Minibinder variants against the ribonuclease P protein component of Bordetella petrii

The starting design is a 65-residue minibinder that sits against helices, strands and loops of the Bordetella petrii ribonuclease P protein component. Nothing here was tested at the bench: all structures and effects on binding are a model's predictions.

Target sequence: MPRATLPPEARLHRPSEFAAALKGRRLARGAFFILSAAPSSPPPGQAAQARLGMVIAKRYAAHASTRNALKRVIREAFRHCRLELPPQDYVLRLHSKPAPATLTSLKRLARAEVDAHFARVRP

Starting design: MRRFSLSELERVLRRNNITDFGEYIDIDDEGNLILFYDDRMKRILKREYGVDDDEFEQVDRFIIE

Modelled complex:
Amino acid sequence: MPRATLPPEARLHRPSEFAAALKGRRLARGAFFILSAAPSSPPPGQAAQARLGMVIAKRYAAHASTRNALKRVIREAFRHCRLELPPQDYVLRLHSKPAPATLTSLKRLARAEVDAHFARVRP
Amino acid sequence: MRRFSLSELERVLRRNNITDFGEYIDIDDEGNLILFYDDRMKRILKREYGVDDDEFEQVDRFIIE
Repeated sequence: MPRATLPPEARLHRPSEFAAALKGRRLARGAFFILSAAPSSPPPGQAAQARLGMVIAKRYAAHASTRNALKRVIREAFRHCRLELPPQDYVLRLHSKPAPATLTSLKRLARAEVDAHFARVRP
Repeated sequence: MRRFSLSELERVLRRNNITDFGEYIDIDDEGNLILFYDDRMKRILKREYGVDDDEFEQVDRFIIE
């Protein structure tokens, strides 16, 4: 069964891309994530498009299953709207330890927040 | 505390086939870029920069500049 994945051209890869986006314009802050962005920096020969980096530090989500679940939620949300977003380099960063909750509740609340963050950025 | 050049770190990580930098970077409340490490990153930092076990035991992160 195929999994929804982002194409390589829609992902940030280089440390410098992550650094620029992390230090870039803060676009939204919620209970879990800060969304920030830097101007698009596509590789040579590639058109500018919205690209995503995810920063989910172990200090805020110790269990790998939790980190992987959050990454999946973020990727799916971005996949749904990425073609409508301004062509910038975006980073979603987990900024605090999630409150105690079931994994199901965490995924639902995180998805709602990420959707709201991207909705604020849509033209 | 050890500090790493972003440009040199990028070259080191590329030649060591680190493809998901988001597993290792963060930013603190003061705007400093932070490098975290797991066992794989430890091995790279030991080999490429000479970081020793005492340094890893003293801190759980390094600064990227």

The binder's first helix rests Leu6 and Glu10 on target Pro15, and Glu10 also forms a salt bridge with target Arg14 and hydrogen bonds with Ser16. In the following loop, binder Phe21 lies against target Pro15 and Phe18, while binder Glu23 pairs with target Lys71. The binder's strands bring Ile25, Ile27 and Leu33 to the target helix around Leu22, and Asp26 to target Val55 and Arg93. Binder Phe36 meets target Ala57 and Arg59. Every mutation below is in the binder, and each variant is made from and compared with the best design so far.

1. Ile27Val scores below the starting design and is dropped. From the first strand, isoleucine reaches target Leu22, Lys23 and Arg93, and its backbone hydrogen-bonds to Arg93. Valine, one carbon smaller, keeps only Leu22, and binder Leu33 loses touch with that residue. The shorter side chain probably leaves this patch underfilled.

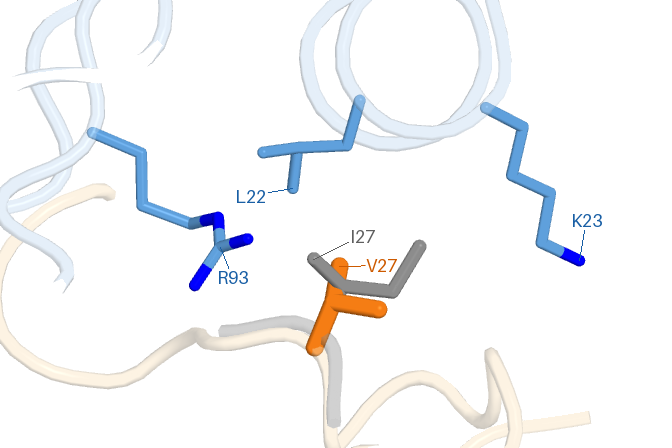
Ile27Val beside target Leu22, Lys23 and Arg93, with the old side chain in gray, the new one in orange and target residues in blue. Here and below, any dashes link polar atoms that lie close in one sampled model; a bond that most other predictions lack is treated as absent in the text.

2. With Asp52Thr, computed binding stays about level, and the mutation is not kept. Neither residue at this loop position has a lasting contact with the target. Elsewhere, binder Asp26 gains a salt bridge to target Arg59 and binder Phe36 leaves target Ala57, to little net effect.

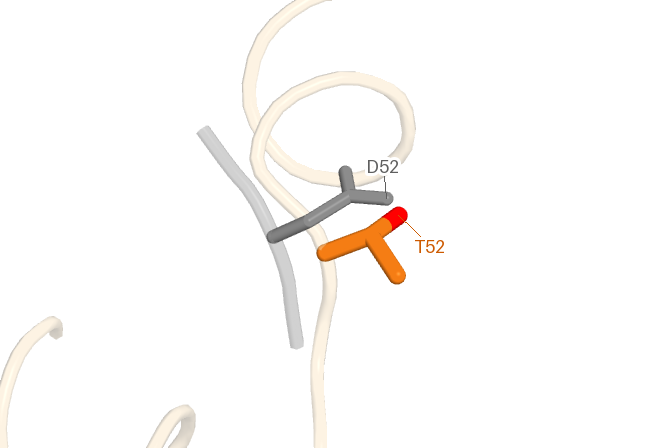
Asp52Thr, with no target residue near enough to draw.

3. Ile27Asn makes the modelled interface deteriorate sharply. The binder can no longer be placed reliably, so no new contacts can be described. A polar amide is presumably a poor substitute for isoleucine against target Leu22 and the hydrocarbon stems of Lys23 and Arg93.

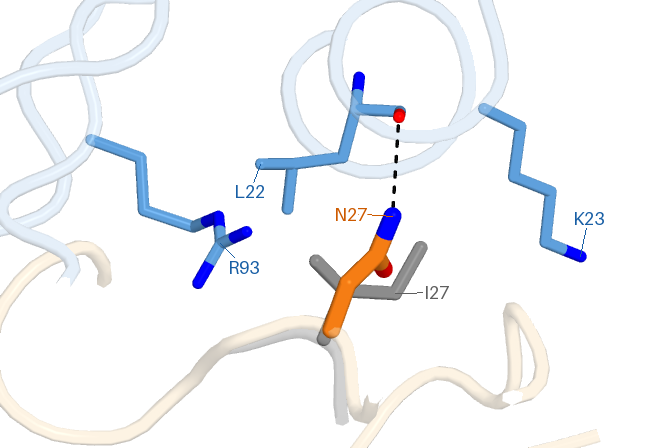
Ile27Asn with target Leu22, Lys23 and Arg93.

4. Glu23Asp scores about the same as the starting design, which stays in place. The shorter acid preserves this loop's salt bridge to target Lys71, suggesting that the flexible lysine accommodates either length.

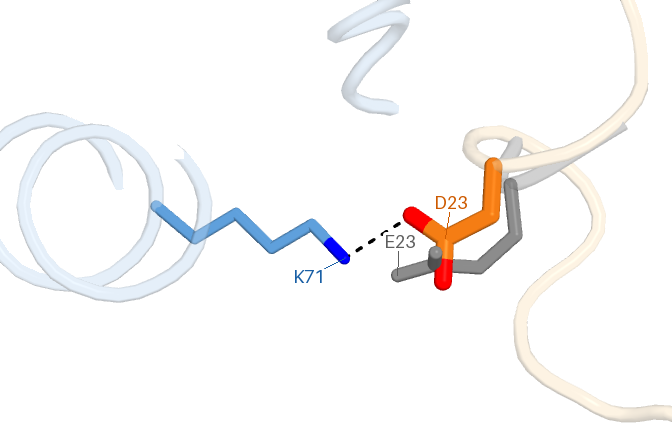
Glu23Asp next to target Lys71.

5. Glu10Arg is expected to reduce affinity and is set aside. The arginine still lies on target Pro15, but the hydrogen bonds to target Ser16 disappear, and the salt bridge with target Arg14 gives way to neighboring positive charges. Trading attraction for repulsion is the likely cost, and binder Leu33 also slips off target Leu22 and Lys23.

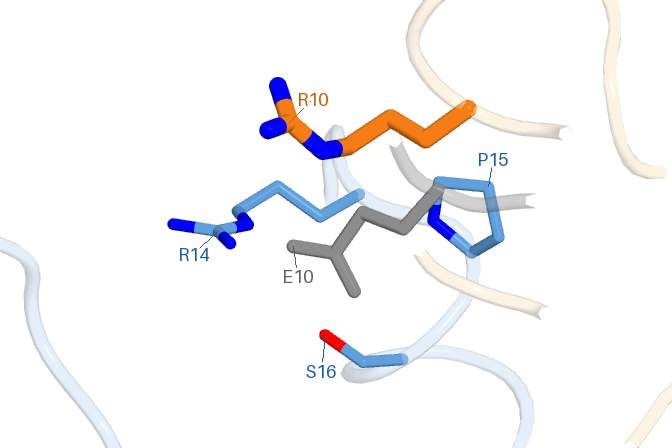
Glu10Arg with target Arg14, Pro15 and Ser16.

6. The Gly22Ile variant is inferior by the score. This loop glycine only grazes target Phe18, Met54, Val55 and Ile56, whereas isoleucine settles against Phe18. Since the added contact brings no benefit, the loop may need glycine's small size or backbone freedom.

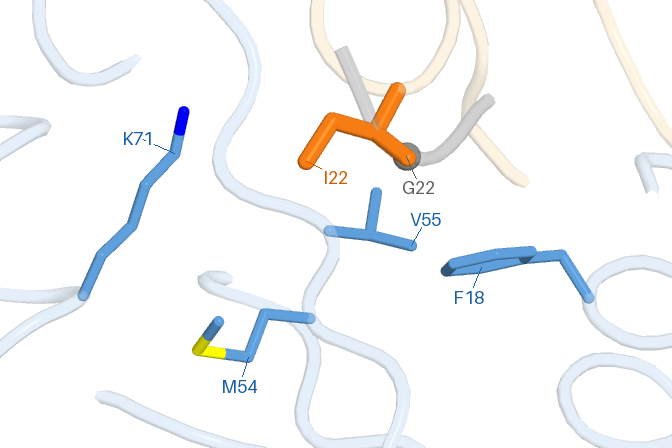
Gly22Ile among target Phe18, Met54, Val55 and Lys71.

7. When Glu10Phe and Ile25Met are made together, computed binding goes down. Phenylalanine stays on target Pro15 but cannot reproduce glutamate's salt bridge to target Arg14 or its hydrogen bonds to Ser16. In the first strand, methionine merely brushes target Leu22, where isoleucine sat firmly. The lost acid fits the Glu10Arg result, though either mutation could be responsible.

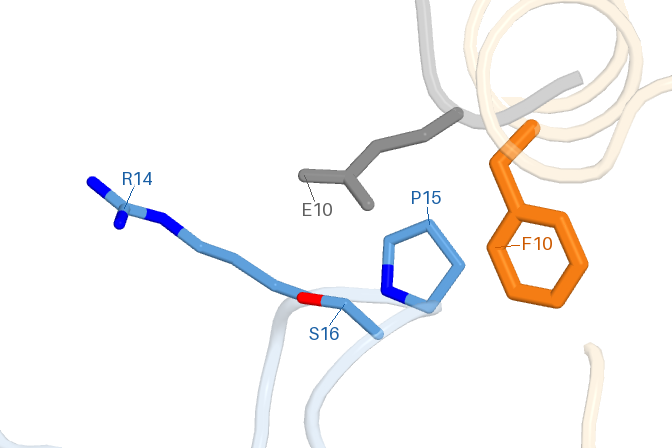
Glu10Phe beside target Arg14, Pro15 and Ser16.

8. Leu45Phe leaves the score essentially unchanged and is not carried forward. Neither side chain engages the target from this position in the second helix. Binder Glu23 and Tyr24 pick up hydrogen bonds to target Lys58 while binder Leu33 loses target Ala19 and Leu22, shifts that may offset each other.

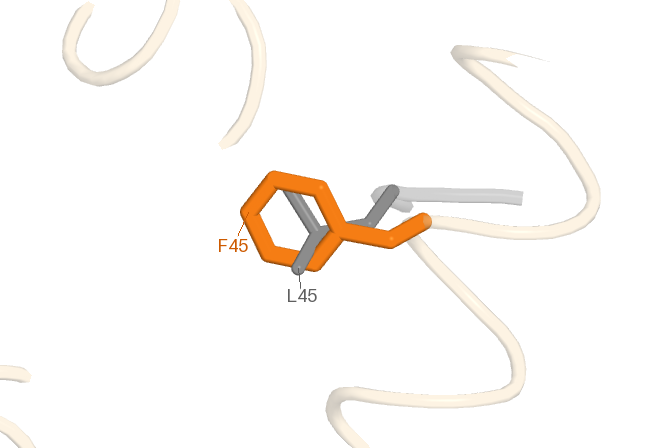
Leu45Phe, with no target residue within drawing range.

9. Gly22Tyr combined with Asp26Met scores far below the starting design. No dependable binding arrangement emerges. Tyrosine may crowd the space by target Phe18 and Met54, and methionine lacks the charge that paired with target Arg93, but their effects cannot be separated.

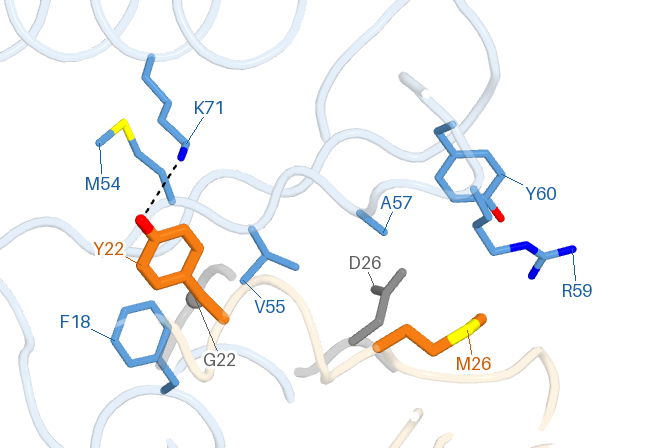
Gly22Tyr and Asp26Met with target residues including Phe18, Met54, Val55 and Arg59.

10. With Ile27Tyr, computed binding falls steeply. As with asparagine, the binder's position on the target becomes uncertain. The large ring probably fits poorly among target Leu22, Lys23 and Arg93. Smaller, polar and aromatic replacements have all lost ground, which points to a need for both isoleucine's shape and its hydrophobicity.

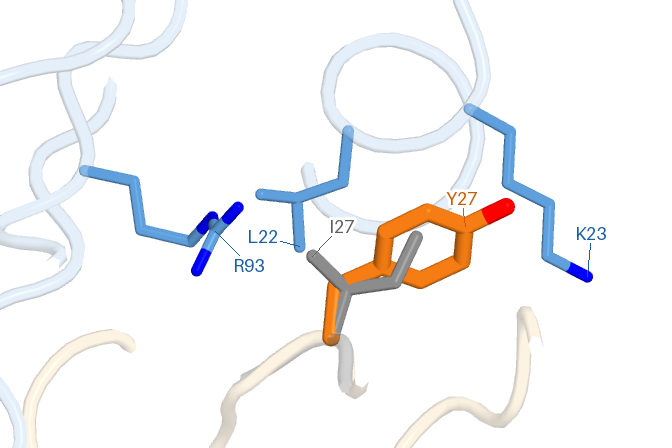
Ile27Tyr with target Leu22, Lys23 and Arg93.

11. Asp26Phe causes the modelled interface to deteriorate. Aspartate in the first strand touches target Val55 and forms a salt bridge with Arg93; phenylalanine instead leans on target Tyr60 and Arg93. Neither the ring's contacts nor a new salt bridge from binder Asp60 to target Arg59 appears to make up for the aspartate.

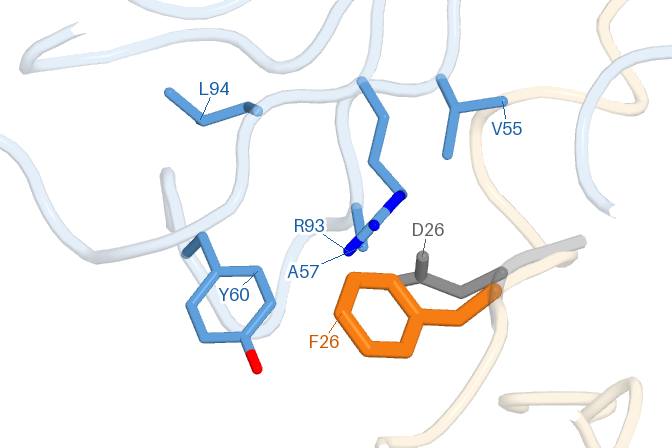
Asp26Phe among target Val55, Ala57, Tyr60, Arg93 and Leu94.

12. Leu6Tyr is expected to leave affinity about where it was, and it is not adopted. Leucine in the first helix touches only target Pro15, while tyrosine extends to Ser16 and Ala19 as well. However, binder Glu10 loses its hydrogen bonds to target Ser16, so the wider coverage may be an even trade.

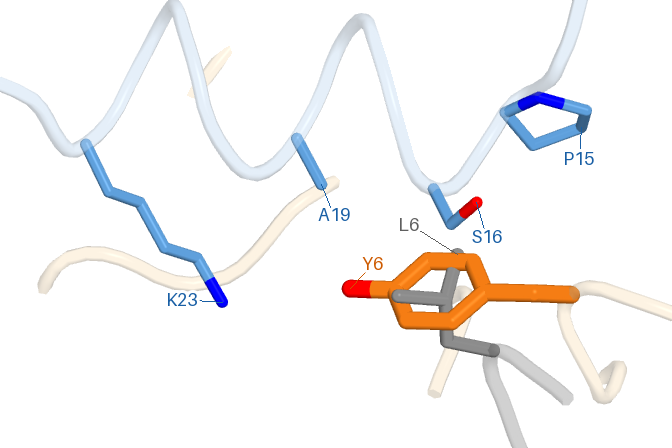
Leu6Tyr beside target Pro15, Ser16, Ala19 and Lys23.

13. The variant carrying Gly22Lys and Asp26Glu is far inferior by the score. Lysine presses against target Phe18 and Met54, a nonpolar setting for a charged residue. Glutamate engages target Arg59 and Tyr60 in place of Val55 and Arg93, and farther away, binder Glu10 loses its salt bridge to target Arg14. The binder seems to shift as a whole, and neither mutation can be singled out.

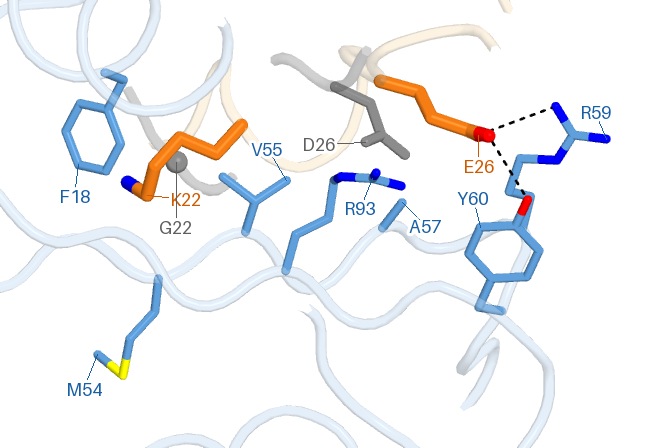
Gly22Lys and Asp26Glu with target residues including Phe18, Met54, Arg59, Tyr60 and Arg93.

14. Glu10Asp scores on a par with the starting design, so glutamate stays. Aspartate gives up the hydrogen bonds to target Ser16 but retains the contact with target Pro15 and the salt bridge to Arg14. Set beside Glu10Arg, this suggests that negative charge matters more here than those hydrogen bonds.

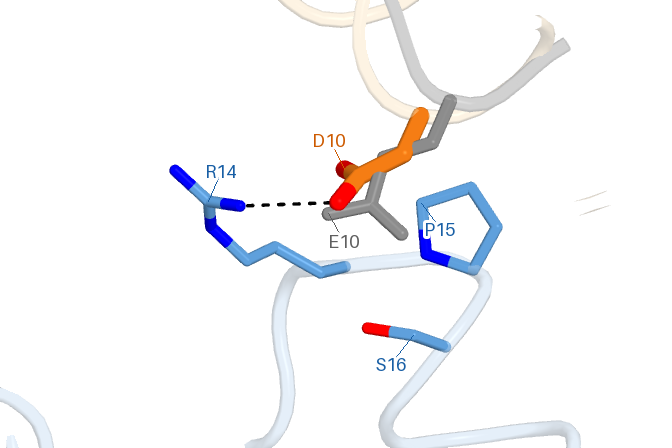
Glu10Asp with target Arg14, Pro15 and Ser16.

15. Leu33Gln is expected to reduce affinity greatly. From the second strand, leucine covers target Ala19, Leu22 and Lys23. Glutamine keeps only Ala19, and binder Ile27 loses target Lys23 too. A polar group likely disrupts the hydrophobic surface that the strands present to this helix.

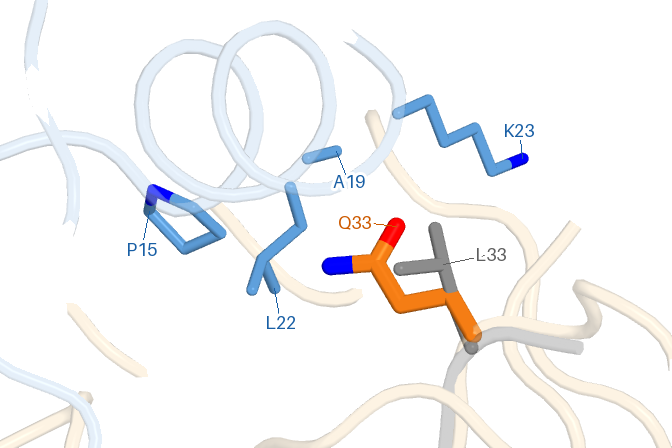
Leu33Gln near target Pro15, Ala19, Leu22 and Lys23.

16. With Phe21Ala, the modelled interface improves, and this variant becomes the best design so far. Alanine still touches target Pro15 and Phe18, and its backbone now hydrogen-bonds to that of target His13. Binder Thr19 also gains a backbone hydrogen bond to His13, while binder Leu9 and Leu13 reach target Pro15. Removing the ring plausibly lets the loop draw close enough for its main chain to take part.

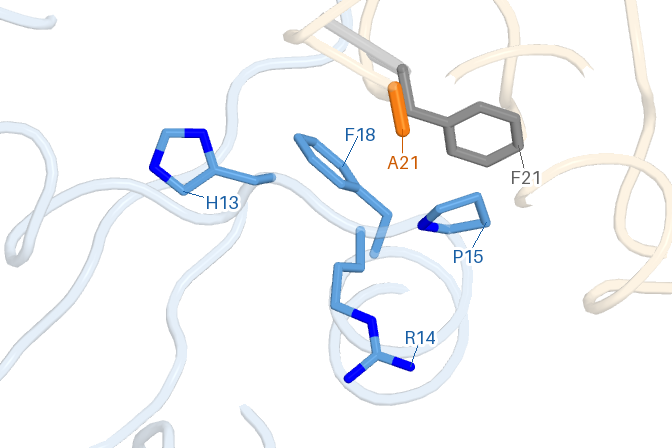
Phe21Ala beside target His13, Arg14, Pro15 and Phe18.

17. Adding Tyr49Phe gives a variant that scores above the Phe21Ala design, and it is carried forward. The mutation removes a hydroxyl from the second helix, where neither residue makes sustained contact with the target. Binder Leu6 gains target Ser16, while binder Leu9 and Leu13 leave target Pro15. These contacts do not explain the gain.

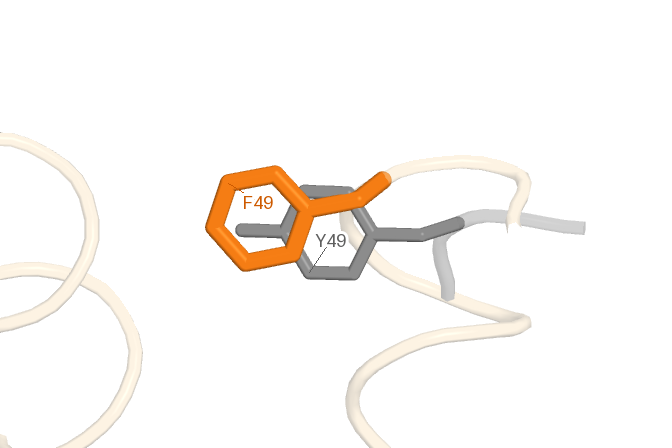
Tyr49Phe, with no target residue close enough to show.

18. Arg14Glu and Tyr37Trp, added together, send computed binding up, and both are kept. Binder Arg14 in the first helix has no stable target contact in the best design so far, whereas the new glutamate forms a salt bridge with the target's own Arg14. Loop position 37 makes no consistent contact before or after. The new charge pair is a plausible cause, but no variant separates it from the tryptophan.

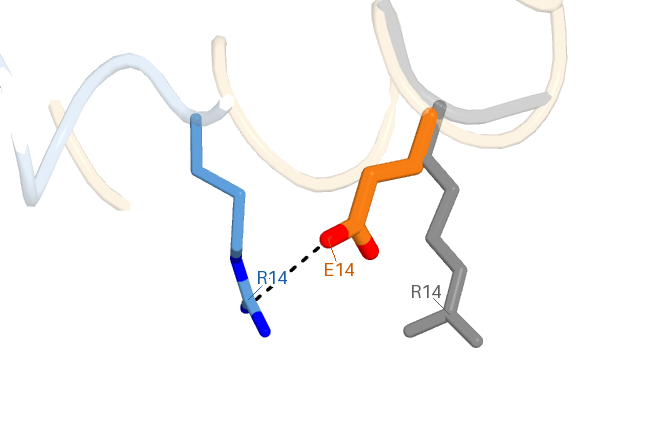
Binder mutation Arg14Glu next to target Arg14.

The best design overall carries Arg14Glu, Phe21Ala, Tyr37Trp and Tyr49Phe. It scores far above the starting design, and its interface is predicted with confidence.

Final design: MRRFSLSELERVLERNNITDAGEYIDIDDEGNLILFWDDRMKRILKREFGVDDDEFEQVDRFIIE

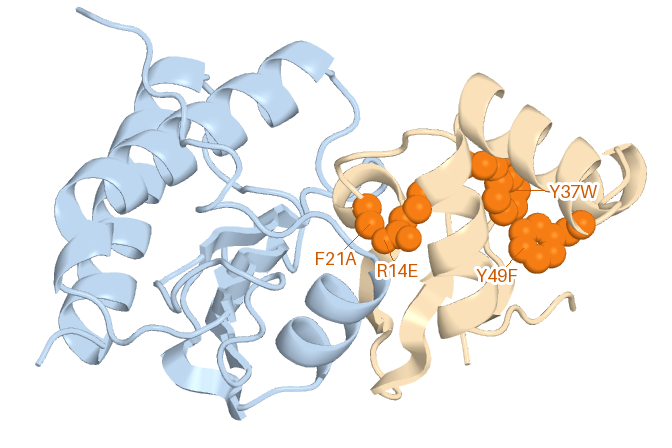
The whole final complex, with the target in pale blue, the binder in pale orange and side chains that differ from the start as orange spheres.

Against this target, the predictions favor a closely fitted hydrophobic patch flanked by acids. Binder Ile27 and Leu33 carry that patch against the target helix around Leu22 and Lys23, and both positions appear to need a substantial aliphatic side chain. Binder position 6 covers target Pro15 about equally well with leucine or tyrosine.

The target's basic residues call for negative partners. Glutamate or aspartate serves at binder position 10, facing target Arg14, and at position 23, facing target Lys71. Aspartate is favored at position 26, by target Arg93 and Arg59. Glutamate at binder position 14 fits the same pattern, although its benefit is seen only together with Trp37.

In the binder loop by target Phe18, the predictions favor small residues: glycine at position 22, and alanine at 21, where the backbone can then pair with target His13. They also prefer phenylalanine to tyrosine at binder position 49, for reasons that remain unclear. The changes they disfavor are a polar side chain at binder position 27 or 33, a shorter or aromatic one at 27, added bulk at 22, and loss of the acid at 10 or 26.